# Tuning a nanobody against holo-[acyl-carrier-protein] synthase

The starting design is a 115-residue nanobody that sits across strands of a gammaproteobacterial holo-[acyl-carrier-protein] synthase, reaching nearby loops and helices. All three CDRs make contact, and CDR3 pairs backbone to backbone with a target strand. Every structure and binding outcome here comes from computation, with no experimental measurement behind it.

Target sequence: MIIGIGVDIAETARFEKLIAKYGVRFARRILTDDELAEFDRRKQSRVFLATRFAAKEAVAKALGTGIGVQLGFHSIQIDNDKQGKPLLRFLGSANDLLSRLEIKNALLSLSDEKHYVVAMVVLES

Starting nanobody: QLQLVESGGGLVQAGGSMRLSCAASRNIDNDYIGWHRQAPGKQRELVAKIISGRINYADSVKGRFTISRDNTKNTVYLQMNSLKVEDTAVYYCAALSYGQVNEYWGQGTQVTVSS

Computed backbone of the complex, before any changes:
Amino acid sequence: MIIGIGVDIAETARFEKLIAKYGVRFARRILTDDELAEFDRRKQSRVFLATRFAAKEAVAKALGTGIGVQLGFHSIQIDNDKQGKPLLRFLGSANDLLSRLEIKNALLSLSDEKHYVVAMVVLES
Amino acid sequence: QLQLVESGGGLVQAGGSMRLSCAASRNIDNDYIGWHRQAPGKQRELVAKIISGRINYADSVKGRFTISRDNTKNTVYLQMNSLKVEDTAVYYCAALSYGQVNEYWGQGTQVTVSS
């Protein structure tokens, strides 16, 4: 049964400007340590940062909780499999929250263009 | 359902080596795979992980432990070298497939490092 759906769209130029203004400190607020390492391997791609932000916002929208105490940016990690499909991992308190809510599946789809990225999350019990 | 079975644990002297195996009931080439350990009285911690050919290690094991996989046998390995007494723990294999919230876990294998 679908518990919730979340969609987020982000303009990549916003992230380019924020990286230029605040450097890697801005990225650290959004990215886990593992994601920050991947960000560096991708030469600090604005699209990469925008997709991770949009994905985490879409998770929060699907839950109806927002980003905060129970669901922080660093408690959600996105990896890609060999086919490039995005895989959501929930760490610490976020894992506990989803388990308490009996959410079994969290499906993520990403799309990106030069100027925009879109993230969609479906949560199922 | 995915089933994971760890093997290869046991007693080893400090400075020695040991290889753990995690056999999966299906192909896991596209899964996130992690080795975790839990020492007595401590929280379970990630030791090594692999996804999409990318490998990460906990700082405490870098240079000593190596994760690898043999996709023809649906098996992931943890080669542990230069073992220390503080490496004594139950070692668990975990996997996460696309869309799943909860990881699948093996039953664990005991590694005991004696001085």

Numbering is sequential along each chain and follows no antibody scheme. In CDR1, D29 forms a salt bridge with target K82, and Y32 rests on target R89. CDR2 faces the target's acidic D34, E38, D79 and D81. In CDR3, G99 and V101 make backbone hydrogen bonds to target A106 and K104, respectively.

## Step 1: N102Y

N102, in the binder's CDR3, hydrogen-bonds to S99 on a target helix. With tyrosine there, the design is predicted to bind far worse than the start. No reliable pose emerges, so the contacts cannot explain the drop.

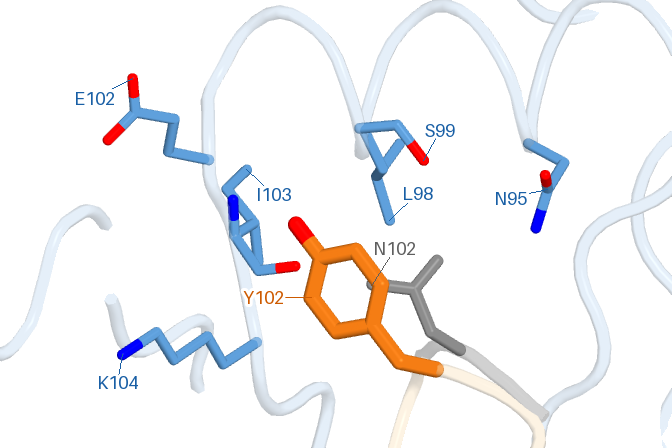
N102Y laid onto the earlier pose near target N95, S99 and K104, with the old side chain gray, the new one orange and target residues blue. These views use one predicted model apiece and draw its polar contacts as dashes; the text follows the consensus of the predictions, so the two can differ.

## Step 2: L96Y

L96 of CDR3 lies against R89 on a target strand. The tyrosine variant is a poorer predicted binder than the start, and its placement is uncertain. Leucine can cover the hydrocarbon part of an arginine, and a longer, rigid ring may fit that space less well.

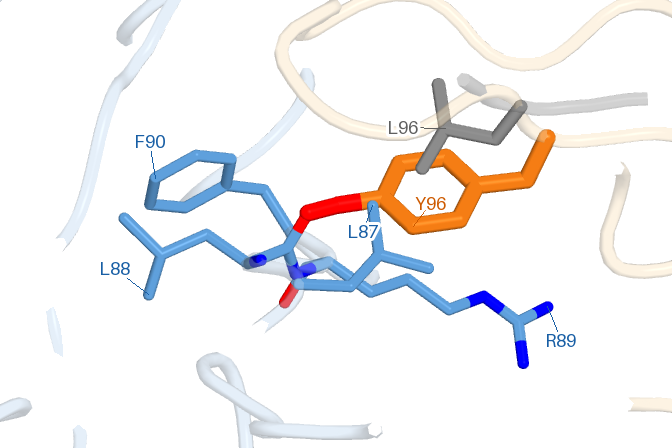
L96Y beside target L87, L88, R89 and F90.

## Step 3: V101L

Besides its backbone bond, binder V101 nestles among target F90, L98, I103, K104, N105 and A106. Leucine makes this a far poorer predicted binder, so the starting design stays.

There is no trustworthy pose to inspect. My inference is that valine, compact and well suited to strands, fits this largely hydrophobic site, while leucine's extra reach could push the paired backbones apart.

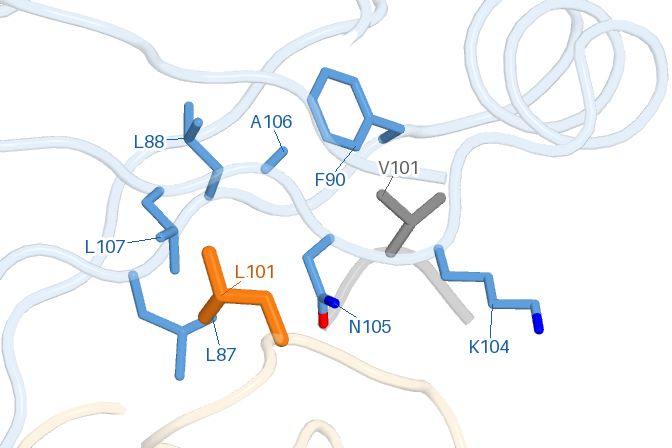
V101L overlaid on the earlier pose among target F90, K104, N105 and A106.

## Step 4: Y32L + Y98R

In CDR1, Y32 packs against target R89 and hydrogen-bonds to it. In CDR3, Y98 contacts target K85, P86 and L107 and bonds to the backbone of L108. The double change is predicted to bind better and becomes the best design so far.

L32 keeps the packing on R89 without the hydrogen bond. R98 lies along target K85 and L87 and bonds to the backbones of both P86 and L108. Elsewhere, binder N102 loses its bond to target S99. Arginine's ability to reach several backbone carbonyls may help, but this step alone cannot divide the credit.

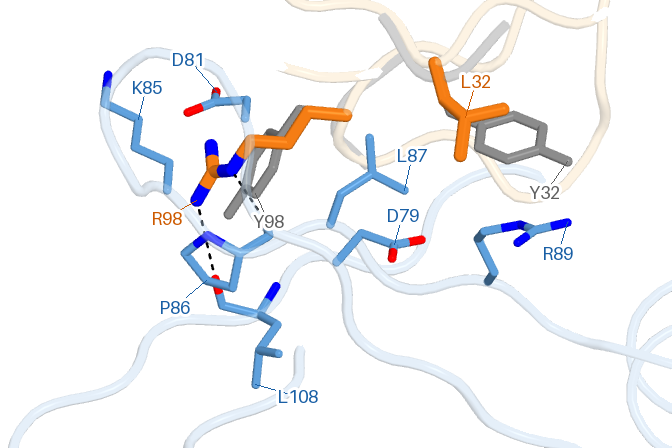
Y32L + Y98R with target K85, P86, L87, R89 and L108.

## Step 5: L32K + G99R

Binder L32 leans on target R89, while G99 pairs with the backbone of target A106. Predicted binding is far worse than for the step 4 design, and no dependable pose results. Lysine could be repelled by R89, and arginine could crowd the strand pairing. Either change, or both, may be responsible.

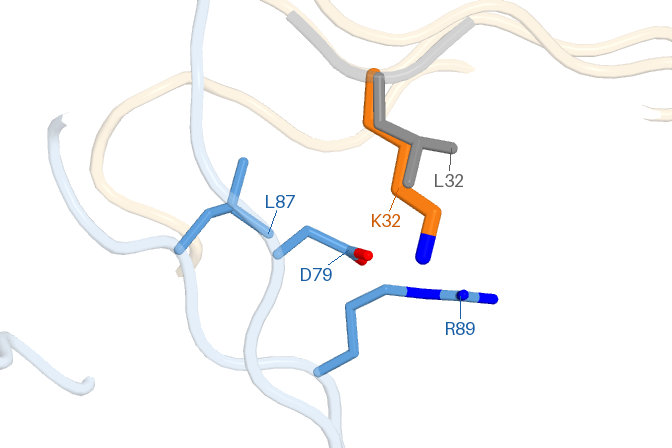
L32K placed on the earlier pose near target D79, L87 and R89.

## Step 6: N102Y

In the step 4 design, binder N102 only grazes target N95 and S99. Tyrosine this time leaves predicted binding about the same, and the change is not kept.

Y102 hydrogen-bonds to the backbones of target L98, S99 and I103 and packs against S99, I103 and K104, yet these additions bring no clear gain. The contrast with step 1 suggests that tolerance for a change depends on the rest of the binder.

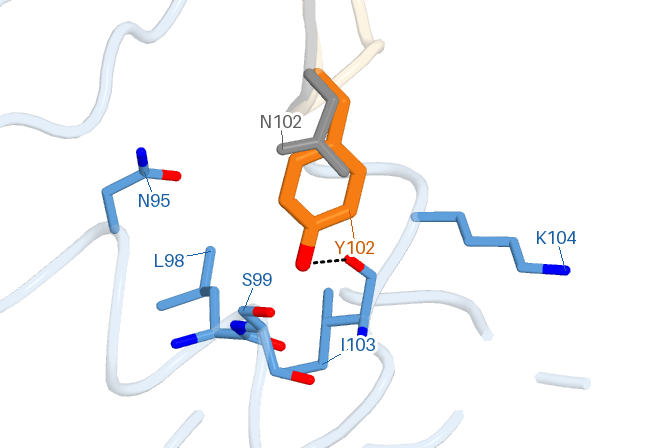
N102Y alongside target L98, S99, I103 and K104.

## Step 7: R54N

R54 in CDR2 forms a salt bridge with target E38 but also sits near the positive target R41. The asparagine variant is predicted to bind about as well, so R54 stays.

N54 hardly reaches either residue, while binder S52 gains a hydrogen bond to the backbone of target K82. Losing an attraction and a repulsion together may roughly cancel.

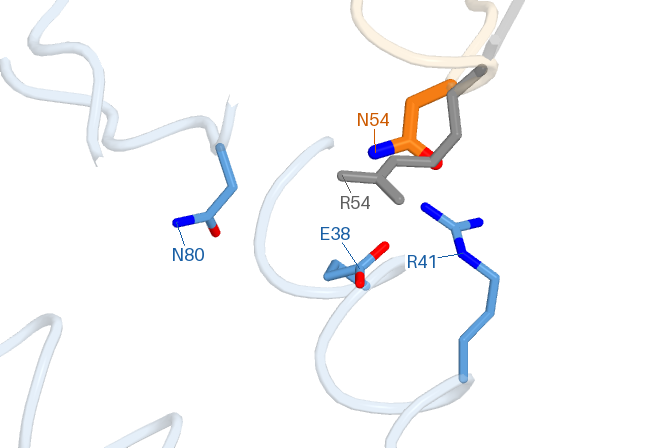
R54N near target E38, R41 and N80.

## Step 8: R98F

Binder R98 rests on target K85 and L87 and bonds to the backbones of P86 and L108. Phenylalanine gives a far poorer predicted binder, with no convincing pose. Its side chain cannot donate a hydrogen bond, as both tyrosine and arginine can, which may be the important difference.

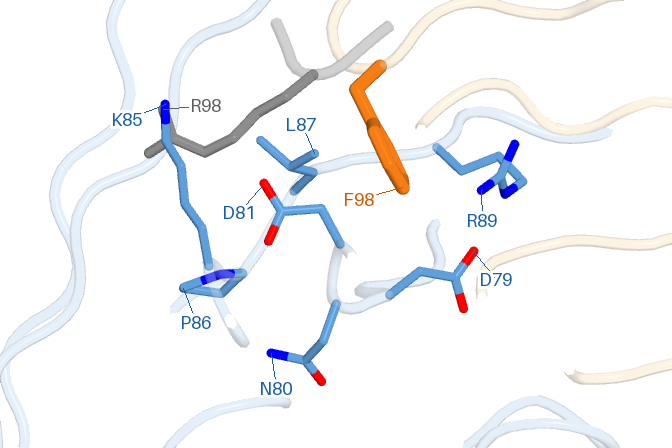
R98F with target D81, K85, P86 and L87.

## Step 9: S52D

S52 in CDR2 touches target D81 and hydrogen-bonds to its backbone. With aspartate, the design is predicted to bind far worse. The pose is unresolved, but a likely cause is the added negative charge close to target D79 and D81.

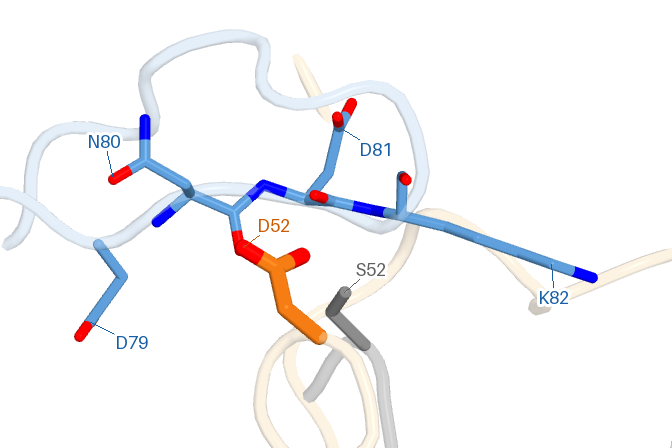
S52D superimposed on the earlier pose by target D79, N80, D81 and K82.

## Step 10: G99Q

Binder G99 meets target A106 through a backbone hydrogen bond. Glutamine, introduced alone, makes predicted binding far worse and leaves no reliable pose. The close approach of the two backbones may leave no room for a side chain, or the loop may need a conformation that favors glycine.

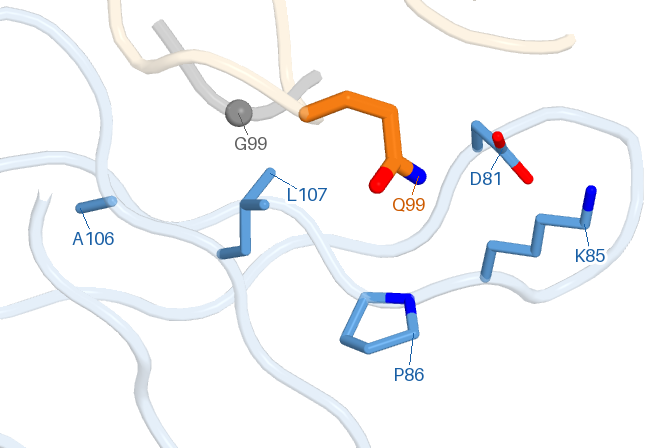
G99Q laid onto the earlier pose near target K85, P86, A106 and L107.

## Step 11: R98L

The best design so far is still that of step 4, where R98 combines packing with bonds to the target backbone at P86 and L108. The leucine version is a far poorer predicted binder and cannot be placed with confidence. Together with step 8, this suggests that hydrophobic bulk alone is insufficient here.

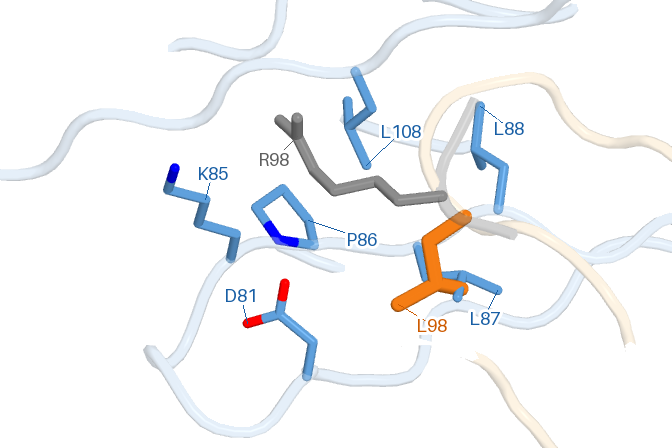
R98L overlaid on the earlier pose beside target K85, P86, L87 and L108.

## Step 12: S52G

Binder S52 still packs against target D81 and bonds to its backbone. Removing the side chain yields a better predicted binder, which becomes the best design so far.

G52 only brushes target N80, D81 and K82, while binder N30 gains packing against target Q83. Glycine may let CDR2 relax and the neighboring CDR1 settle against the target loop, outweighing the lost hydrogen bond.

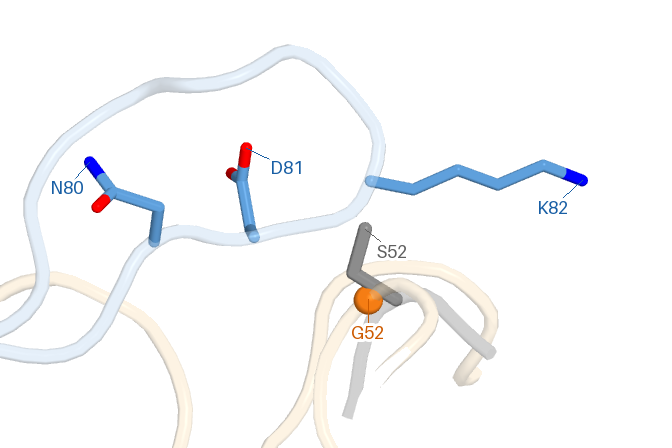
S52G facing target N80, D81 and K82.

## Step 13: G99Y

In the step 12 design, binder G99 retains its backbone bond to target A106. The tyrosine variant is predicted to bind far worse, and its pose is uncertain. As with glutamine, the result fits a need for glycine's small size or backbone freedom.

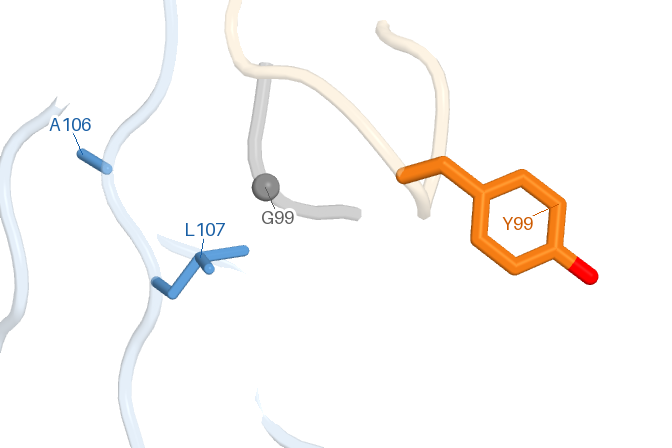
G99Y placed on the earlier pose next to target A106 and L107.

## Step 14: K49F + S97K

K49 in CDR2 forms a salt bridge with target D34, although it lies near the like charge of target R89. S97 in CDR3 has only marginal contact with target L87. Together, the changes make a far poorer predicted binder with no credible pose.

Phenylalanine cannot keep the salt bridge, and the new lysine may disturb CDR3. Neither change is tested alone, so the cause stays open.

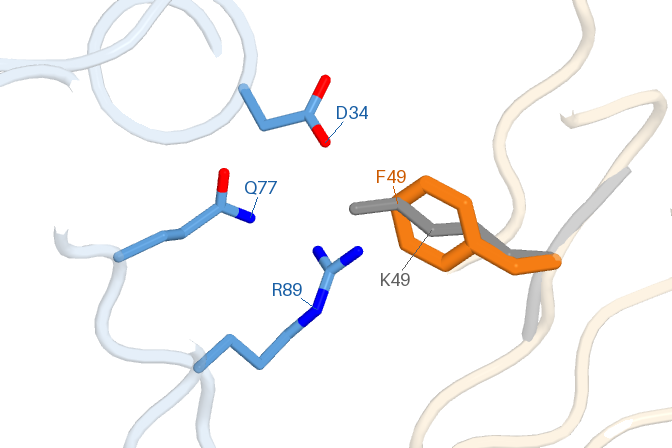
K49F superimposed on the earlier pose near target D34, Q77 and R89.

## Step 15: N102Y

Binder N102 now skims target N95, S99, I103 and K104. With tyrosine, predicted binding is essentially level with the step 12 design, and asparagine remains.

Y102 again bonds to the backbones of target L98, S99 and I103, and it packs against I103 and K104. As in step 6, the fuller set of contacts does not explain the flat outcome.

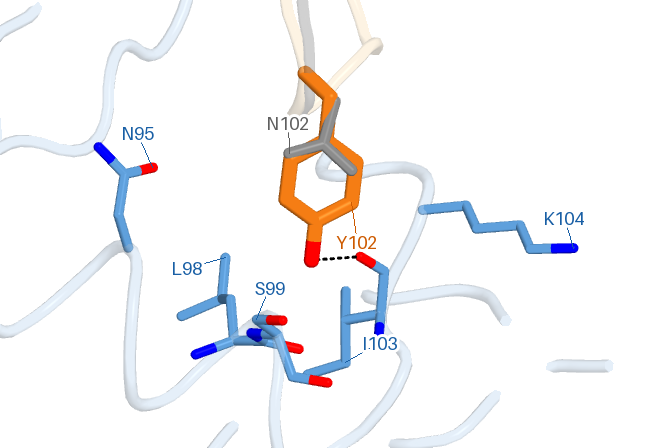
N102Y among target N95, L98, S99, I103 and K104.

## Step 16: L32Y

Binder L32 packs against target R89, and this change restores the starting tyrosine. The design is predicted to bind better than that of step 12, and the change is kept.

Y32 also packs against R89, though without its original hydrogen bond, and binder L96 loses contact with target L87. An aromatic face may suit arginine's flat, charged end better than leucine does. This hints that Y98R drove the gain in step 4, although S52G has since altered the background.

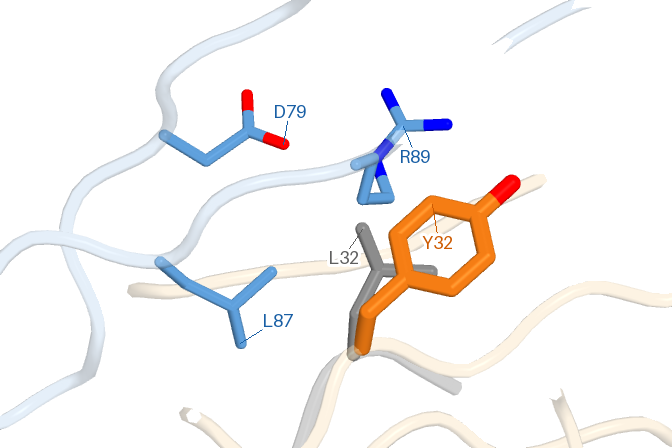
L32Y with target D79, L87 and R89.

## The final design and what this target wants

The best design overall comes from step 16 and differs from the start by S52G + Y98R. It is a far better predicted binder than the starting nanobody, and its interface is modelled with confidence.

Final nanobody: QLQLVESGGGLVQAGGSMRLSCAASRNIDNDYIGWHRQAPGKQRELVAKIIGGRINYADSVKGRFTISRDNTKNTVYLQMNSLKVEDTAVYYCAALSRGQVNEYWGQGTQVTVSS

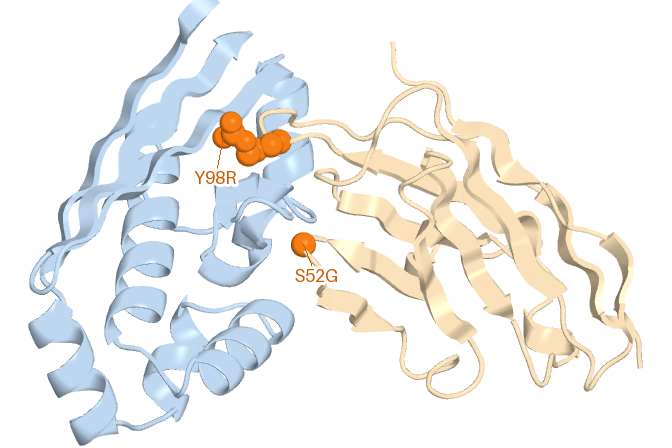
The whole final complex, with the target pale blue, the binder pale orange and the S52G + Y98R changes as orange spheres.

The predictions favor a CDR3 that pairs with the target strand at K104 and A106. That means glycine at binder position 99 and valine at 101, tucked against target F90, L98 and I103. At binder position 98, they favor arginine, a long side chain able to donate hydrogen bonds. In the final model, however, it packs against target K85, P86 and L87 without its earlier backbone bonds and despite K85's like charge, so those bonds are at most a partial explanation.

Around target R89, the favored binder residues are an aromatic Y32 and an aliphatic L96. Near the target's D79 to Q83 stretch, glycine is preferred at binder position 52, while N30 and I51 supply the contacts. Binder K49 and R54 form salt bridges with target D34 and E38, though asparagine serves about equally at 54. Tyrosine at binder position 102 offers no predicted gain.

The predictions argue against bulky side chains at binder position 99, leucine at 101, tyrosine at 96, purely hydrophobic residues at 98 and a negative charge at 52.